The target was a bacterial mannose-6-phosphate isomerase type II C-terminal domain-containing protein.

Target sequence (its residues carry no prefix): MANRVERPWGWFENLGSGDGYQVKRLCIHAGQRISLQRHRHRLEHWVVVAGDGELECDGERIAAAPGTTLLVPCGAIHRASAGPSDLLIVEVQRGDLLSEDDIERLADDYQRAPQP

Starting antibody Fv (heavy chain H: and light chain L:, each numbered sequentially): VH: EVQLQQSGPELVQPGASVKISCKTSGYTYDHYKTHWVKQSHGKSLEWIGGIREHNGRTSYKQSFKDKATLTVDKSSSTAYMELNSLTSEDSAVYYCATQMFEYWGQGTLVTVSA VL: DILLTQSPAILSVSPGERVSFSCRASQSEEGFLHWFQQRINGSPRLLIEYATNLASGIPSRFSGSGSGTDFTLTINSVESEDIADYYCQQEDRTLLTFGSGTKLEIK

Backbone model:
């Protein structure tokens, strides 16, 4: 029974972890998107397991469908957006700092990005 | 500790090519991006382009697309920049830097002499 | 294409003075502005990320402000080791542009 963390766009849950890695499941509700973000101390391997939408990384956009994969390198600006159905992503995070505090939000539909 | 070590100075003739190396060491460079920057004597910095280590994907400033070719050798953690058809306008110090510009190489002086 | 104009080209100040560097982007966008220092014969050094965030290891006398098209780097009390060239940079997902630079001199 993983602990679900609620977010304005949906939720995520930690599925497991070990030395230098963490596995999460994200659900992005229909029509929602995570913040445009980067993180400097980890990379992420994304696998879309259900739903539809769009993934963005390093300025490239690709359609999200079950089976779509994406490598998000350290420092890469990225975002995932759900289409008309909930978008479910399983991600493996690898790095030497696996913390929500490593997230640098660059744009956010929910006013969570830092403002001057 | 992250370190970027560049190859030494080059003295070359007009019309020749030169290849500059940038070897990266440190744990934070897995799948990293390397940037290249030109600085002519007494002038500002110019971004040339960048290359992603894991897939070789490049981006270039438009003015450098026909001048510079970026490559990477993943096994040695070394990025390369080749400059072709050299002219005196290419005489400069060239830097490599990490994705977020938090670490820079020491610079490589290229001098194109007539 | 973003043009970053820094003014003035040269700033001359006395030690201990407050100094400000101006950077203007030719257009506003979602890009991110950063500041760099380059001492004579040295490699550039990151000072400020995202217009306002002090980079790791940078003294607190440095600060950044601004948004949109107008950005400012400030040194609240100039020290002799601050003699350098200062550059702004705009990052846009995959492309980057450096400003023209401002040279700081001590009178």
């Amino acid at each position: 029974m993983a602990n679900r963390v609620e977010r304005p766009w949906g939720w995520f849950e930690n599925l497991g972890s070990g030395d230098g890695y963490q596995v999460k499941r994200l659900c992005i509700h229909a029509g929602q998107r995570i913040s445009l973000q980067r993180h400097r101390h980890r990379l992420e391997h994304w696998v879309v397991v259900a739903g539809d939408g769009e993934l963005e990384c390093d300025g490239e956009r690709i359609a999200a469908a079950p089976g779509t994969t994406l490598l998000v390198p350290c420092g890469a600006i990225h975002r995932a957006s759900a289409g008309p159905s909930d978008l479910l992503i399983v991600e493996v995070q690898r790095g030497d700092l696996l913390s929500e505090d490593d997230i640098e939000r660059l744009a956010d539909d929910y006013q969570r990005a830092p403002q001057p | 500790e992250v370190q970027l070590q560049q190859s030494g100075p080059e003295l070359v003739q007009p019309g020749a090519s030169v290849k500059i190396s940038c070897k990266t060491s440190g744990y934070t460079y897995d799948h990293y991006k390397t940037h290249w920057v030109k600085q002519s004597h007494g002038k500002s910095l110019e971004w040339i382009g960048g290359i992603r280590e894991h897939n070789g994907r490049t981006s270039y400033k438009q003015s450098f697309k026909d001048k510079a070719t970026l490559t990477v050798d993943k096994s040695s953690s070394t990025a390369y920049m080749e400059l072709n058809s050299l002219t005196s306008e290419d005489s400069a110090v060239y830097y490599c830097a990490t994705q977020m510009f938090e670490y820079w190489g020491q610079g490589t002086l290229v001098t194109v002499s007539a | 294409d973003i043009l970053l104009t820094q003014s003035p080209a040269i700033l001359s100040v006395s030690p201990g003075e407050r100094v400000s560097f101006s950077c203007r982007a030719s257009q506003s966008e979602e890009g991110f502005l950063h500041w760099f220092q380059q001492r004579i014969n040295g490699s550039p050094r990151l000072l400020i990320e995202y217009a306002t965030n002090l980079a790791s290891g940078i003294p607190s006398r440095f600060s950044g402000s601004g948004s949109g098209t107008d950005f400012t780097l400030t040194i609240n009390s100039v020290e002799s080791e601050d003699i350098a060239d200062y550059y702004c940079q705009q990052e846009d997902r995959t492309l980057l542009t450096f400003g023209s630079g401002t040279k700081l001199e001590i009178k």

All structures and changes in binding described here were predicted, and none was measured.

The first mutant of the starting design was H:Q99M + L:E49W. H:Q99, in CDR-H3, lay against G75 and hydrogen-bonded to its backbone, while the framework residue L:E49 formed a salt bridge with R40. The pair was predicted to diminish binding sharply, and the start remained the baseline. The complex could not be modelled with confidence. Replacing both polar partners with hydrophobic side chains may have left the target's polar groups unsatisfied.

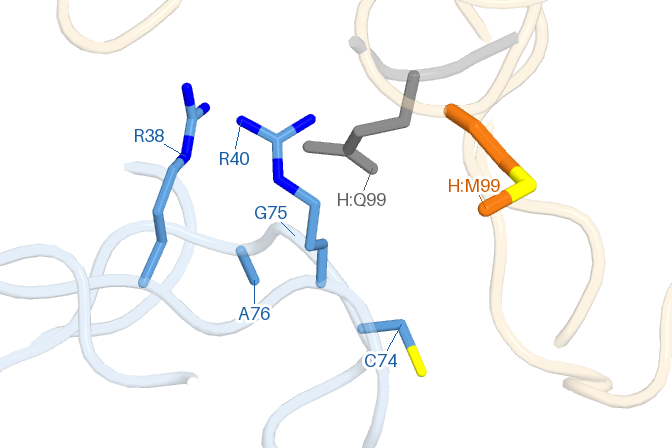
H:Q99M overlaid on the earlier pose near R38, R40 and G75, with the old side chain gray, the new one orange and target residues blue. These views use one predicted model apiece and draw its polar contacts as dashes; the text goes by what most predictions agree on, which may be fewer bonds.

In H:H54Y + H:Q99E, the same glutamine changed along with a CDR-H2 histidine that rested on L71. This mutant came out ahead in the prediction and became the baseline. H:Y54 stayed on L71, and H:E99 stayed on G75 without the hydrogen bond. The new carboxylate sat near the like-charged D58, but H:K33 gained a salt bridge to that aspartate. H:H31 reached P73 and L:E30 reached A107, while L:Y50 let go of E104 and L106. Better nonpolar packing around L71 and P73 may have helped, though neither mutation was isolated.

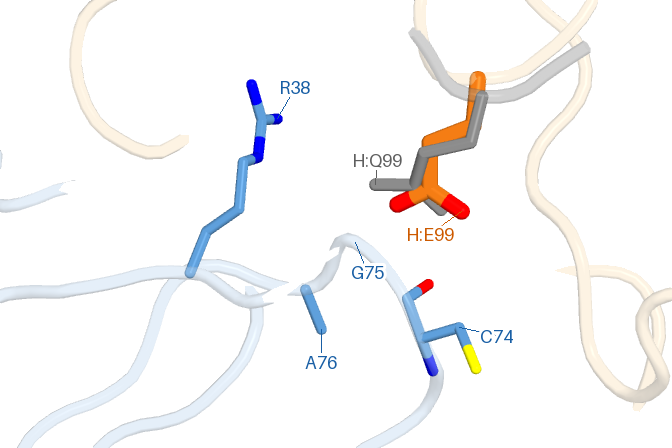
H:Q99E beside R38, C74, G75 and A76.

H:R52N + H:Y54A shortened two CDR-H2 residues: the arginine that paired with D58 and leaned on P73, and the tyrosine on L71. The modelled interaction got weaker, so the baseline stood. H:N52 only grazed D58, H:A54 had no lasting contact, and the antibody shifted, taking H:H31 off L71. The smaller side chains probably could not anchor the loop.

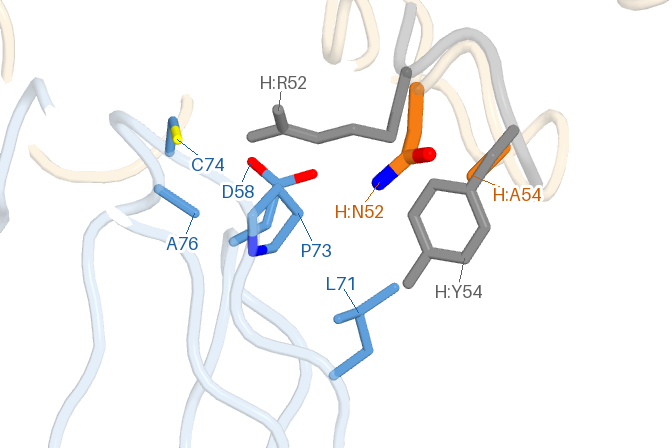
H:R52N + H:Y54A with D58, L71 and P73.

H:M100F + L:L33Y altered a CDR-H3 methionine lying against R38 and R40 and a CDR-L1 leucine with no stable target contact. The combination was predicted to boost binding and was adopted as the baseline. H:F100 kept both arginines and added G75, whereas L:Y33 still made no steady contact. H:R52 gained a hydrogen bond to the C74 backbone, and the H:K33 bridge disappeared along with the close approach of H:E99 to D58. A flat ring suits arginine side chains through cation–π and packing interactions, making H:F100 a plausible cause, although an indirect effect of L:Y33 remained possible.

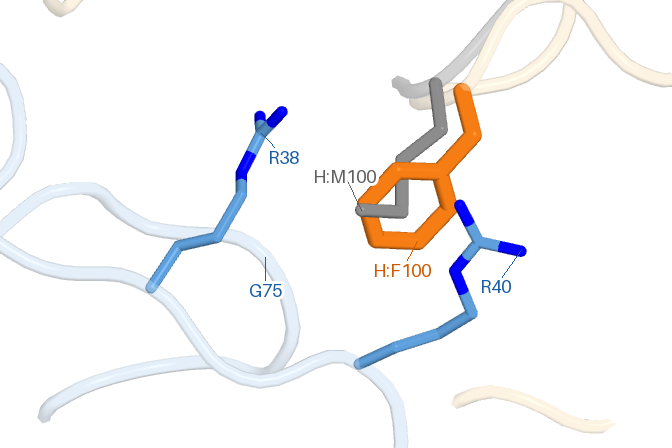
H:M100F with R38, R40 and G75.

Next came H:R57G + L:F32Y. H:R57, in CDR-H2, lay along E60, and L:F32, in CDR-L1, nestled among R38, I77, E104, R105 and L106. This mutant was far inferior by the score and was set aside. Glycine lost E60, and L:Y32 retained only L106. The added hydroxyl may have fitted the phenylalanine's niche poorly, and glycine may also have loosened its loop.

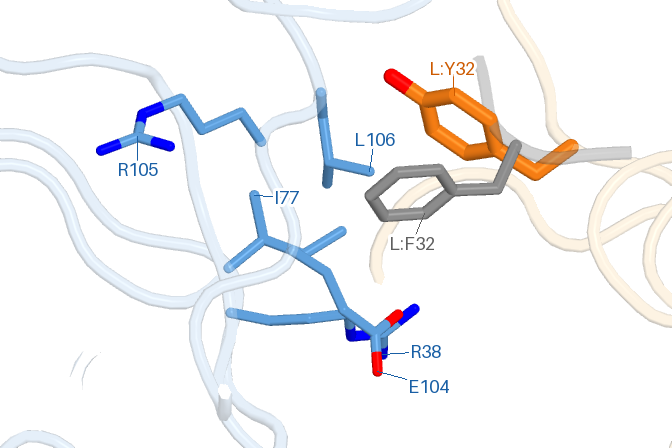
L:F32Y with R38, I77, E104, R105 and L106.

H:Y54H + H:E99Q restored two starting residues, replacing the tyrosine now on L71 and P73 and the glutamate on G75. The reversion came out behind in the prediction and was dropped. H:H54 merely brushed L71 and P73, and H:Q99 scarcely reached C74 and G75. The result again favored the tyrosine and glutamate as a pair, perhaps because the larger ring covered the hydrophobic patch better.

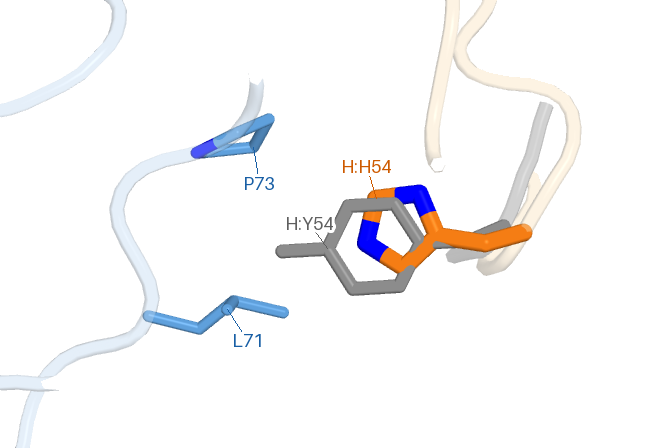
H:Y54H beside L71 and P73.

H:R52S + L:E91L changed a charged residue on each chain. H:R52 engaged D58, P73 and the C74 backbone, while L:E91, in CDR-L3, formed a salt bridge with R38. The pair was predicted to be severely damaging, leaving the baseline in place. No reliable binding orientation emerged. Neither serine nor leucine could replace a salt bridge, which likely mattered, but their separate effects were unknown.

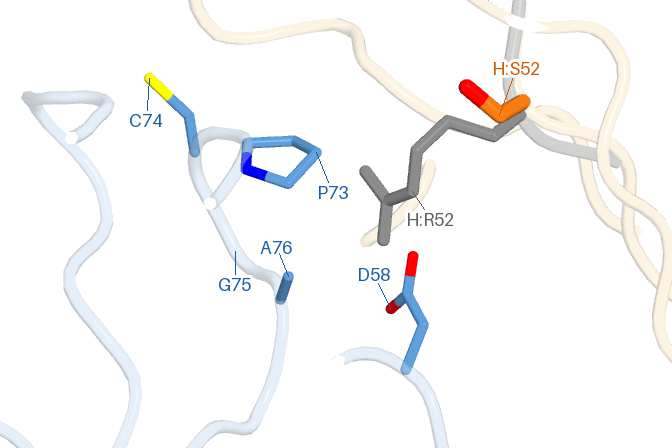
H:R52S superimposed on the earlier pose near D58, P73 and C74.

H:H31L + H:R52V replaced that arginine together with a CDR-H1 histidine touching L43, L71 and P73. The modelled interaction became much weaker, and the mutant was discarded. Its position on the target was uncertain. Leucine might seem suited to those hydrophobic neighbors, but any benefit could have been hidden by valine's inability to pair with D58.

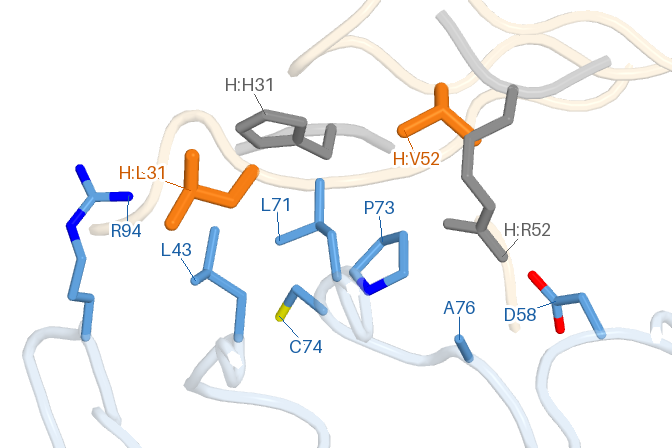
H:H31L + H:R52V with L43, D58, L71 and P73.

L:F32Y + L:R93S involved the phenylalanine between R38 and L106 and a CDR-L3 arginine that bridged to E56 while sitting near the like-charged R61. This combination was predicted to diminish binding and was not retained. L:Y32 hydrogen-bonded to the L106 backbone and touched L106 and P116, but abandoned R38, I77, E104 and R105. L:S93 made only glancing contacts. The new hydrogen bond and any relief from repulsion apparently failed to offset the lost packing and salt bridge.

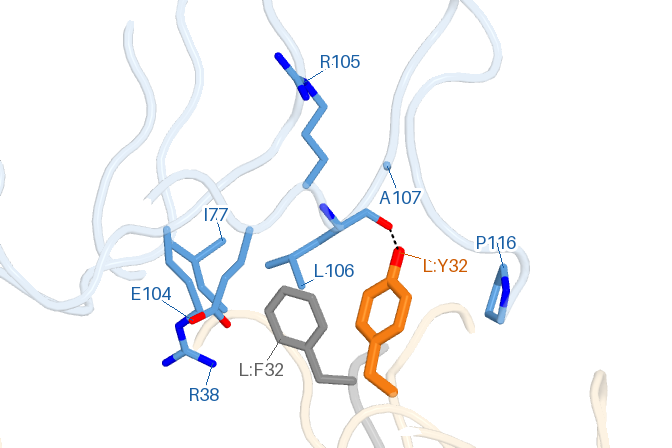
L:F32Y with R38, E104, L106 and P116.

With H:R52M + H:Y54I, aliphatic side chains replaced the arginine at D58 and the tyrosine over L71 and P73. The mutant came out far behind in the prediction, and the baseline held. No dependable complex was obtained. Methionine has much of arginine's reach but lacks its charge, suggesting that length was insufficient, though losing the tyrosine ring may also have contributed.

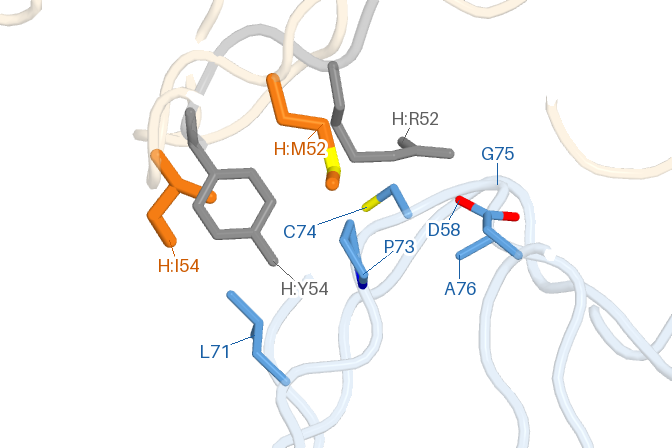
H:R52M + H:Y54I with D58, L71, P73 and C74.

L:F32L + L:A51T combined a change to the phenylalanine beside R38 and L106 with one to a CDR-L2 alanine that lacked steady target contact. It was inferior by the score and was passed over. L:L32 touched only L106, and L:T51 stayed clear of the target. Leucine preserved hydrophobicity but probably could not span the site as the flat ring did.

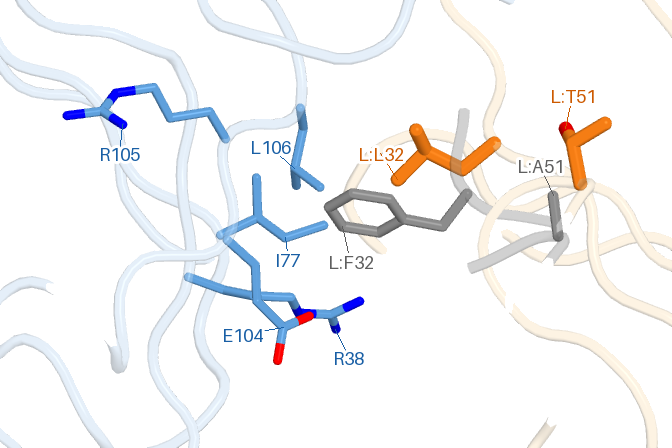
L:F32L + L:A51T with R38, I77, E104, R105 and L106.

In L:S28D + L:E49V, the outgoing residues were a CDR-L1 serine that skimmed P116 and the glutamate paired with R40. These mutations were predicted to be highly damaging and were not carried forward. Neither new residue held a target contact, and H:E102 took up a salt bridge with R40 without rescuing the result. Together with the earlier tryptophan mutant, this suggested that R40 needed an acid specifically at L:49, although both tests included a second mutation.

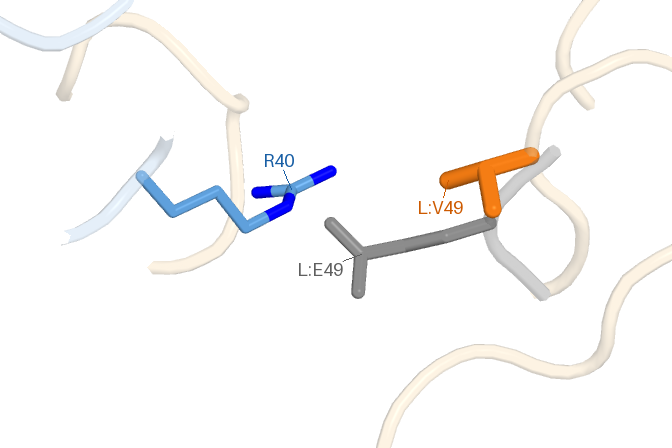
L:E49V beside R40.

H:Y54K + L:F32M exchanged two rings, one on L71 and P73 and the other between R38 and L106, for flexible chains. The modelled interaction weakened, and the baseline was kept. H:K54 found no stable partner, as might be expected of a charge facing a nonpolar patch. L:M32 held only L106. As with tyrosine and leucine at L:32, L:E30 lost A107 and L:Y50 gained a hydrogen bond to E104, suggesting that the phenylalanine also positioned its neighbors.

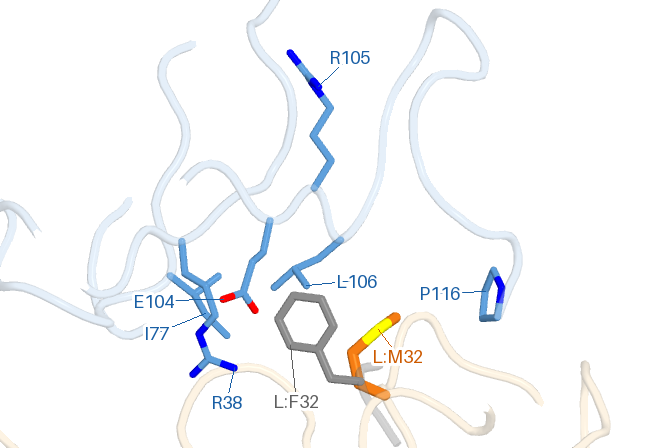
L:F32M with R38, I77, E104, R105 and L106.

H:D30E + L:A51T lengthened a CDR-H1 aspartate that now only just reached C74 and R94, and again changed the noncontacting CDR-L2 alanine. The pair was predicted to be advantageous and became the baseline. H:E30 formed a salt bridge with R94 and lay against L43, while L:T51 remained out of contact. H:K33 regained D58, although H:H31 left L43 and H:R52 lost its backbone hydrogen bond. The extra methylene plausibly brought the acid within better reach of R94, but a contribution from the threonine could not be excluded.

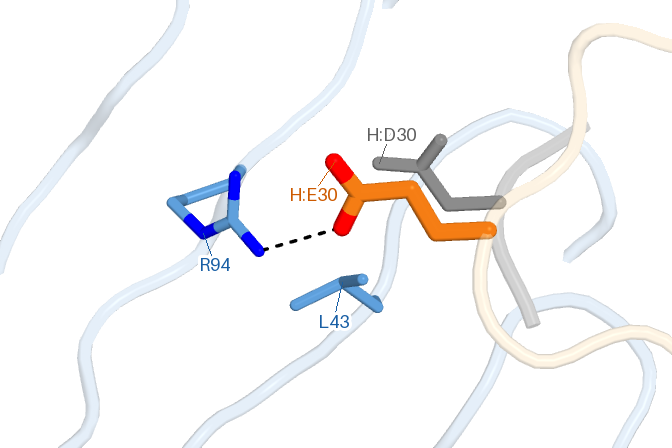
H:D30E with L43 and R94.

H:R57L + L:Y50D replaced an arginine now salt-bridged to E60 and a CDR-L2 tyrosine that hydrogen-bonded to R38 and rested against R38 and E104. This mutant came out behind in the prediction and was not kept. H:L57 touched D58 and E60 but offered them no opposite charge, and L:D50 lost steady contact. Aspartate may have been too short to reach R38 and poorly suited to the nearby E104.

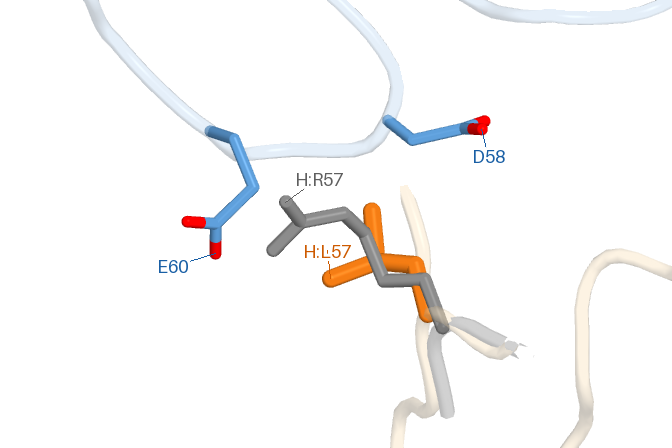
H:R57L with D58 and E60.

L:N53K + L:L96I changed a CDR-L2 asparagine at the fringe of E104 and a CDR-L3 leucine with no persistent target contact. The mutations were predicted to be tolerated, with essentially no change, so the baseline stayed. L:K53 formed a salt bridge with E104, and L:I96 remained off the target. An exposed ion pair may gain little over contact with water, or the two mutations may have offset each other.

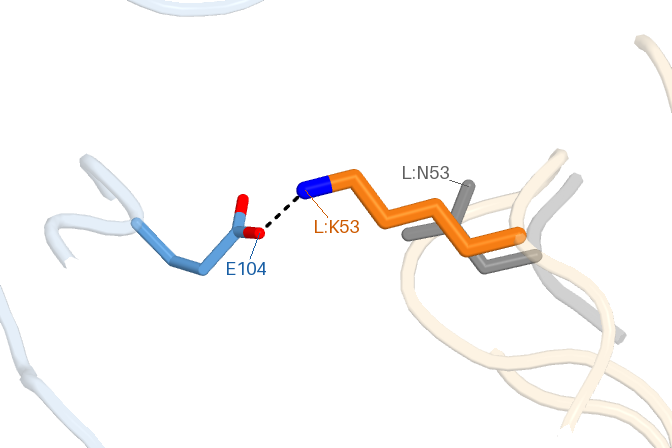
L:N53K beside E104.

H:R52G + L:Y50L replaced the arginine on D58 and P73 and the tyrosine on R38 and E104. Predicted binding fell steeply, and the baseline was unchanged. The model gave no trustworthy arrangement of the complex. Losing a salt bridge on one chain and a hydrogen-bonding ring on the other probably removed too much support.

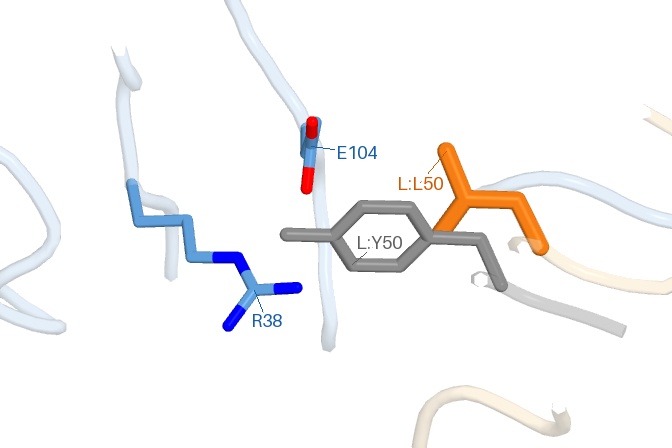
L:Y50L with R38 and E104.

The best design overall carried H:D30E + H:H54Y + H:Q99E + H:M100F + L:L33Y + L:A51T. It was far superior to the start by the score, and its interface was predicted with confidence.

Its sequence was: VH: EVQLQQSGPELVQPGASVKISCKTSGYTYEHYKTHWVKQSHGKSLEWIGGIREYNGRTSYKQSFKDKATLTVDKSSSTAYMELNSLTSEDSAVYYCATEFFEYWGQGTLVTVSA VL: DILLTQSPAILSVSPGERVSFSCRASQSEEGFYHWFQQRINGSPRLLIEYTTNLASGIPSRFSGSGSGTDFTLTINSVESEDIADYYCQQEDRTLLTFGSGTKLEIK

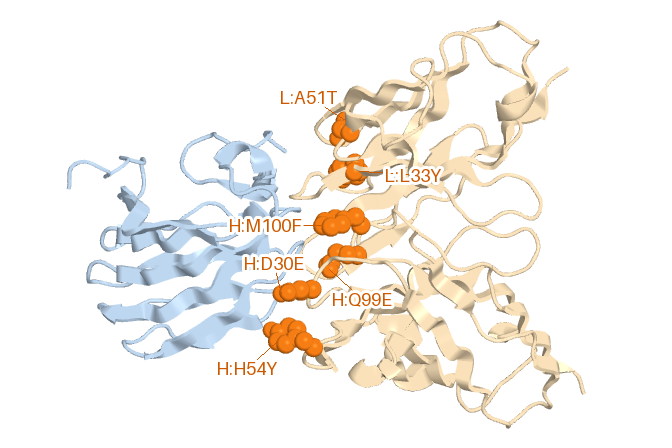
The whole final complex, with the target pale blue, the antibody pale orange and side chains differing from the start as orange spheres.

The predictions favored matched charges around well-fitted aromatic rings, with the caveat that every mutation was tested alongside another. The strongest pattern among the charges was H:R52 facing D58 and P73, since every mutant lacking it fell behind. The basic target residues were best met by acids: L:E49 for R40, L:E91 for R38 and the longer H:E30 for R94. H:R57 and L:R93 supplied positive partners for E60 and E56.

Among the rings, the predictions favored H:F100 against R38 and R40, L:F32 between R38 and L106, and L:Y50 at R38 and E104. H:Y54 and H:H31 covered the L71 and P73 patch. H:E99, against G75, was favored together with H:Y54, while L:Y33 and L:T51 had no contacts to explain a role.

The changes to avoid, by these predictions, were neutralizing the established salt bridges, trading the rings for small or flexible side chains, and adding even a hydroxyl to L:F32. An extra salt bridge at the edge, as with L:K53, did not guarantee a predicted gain.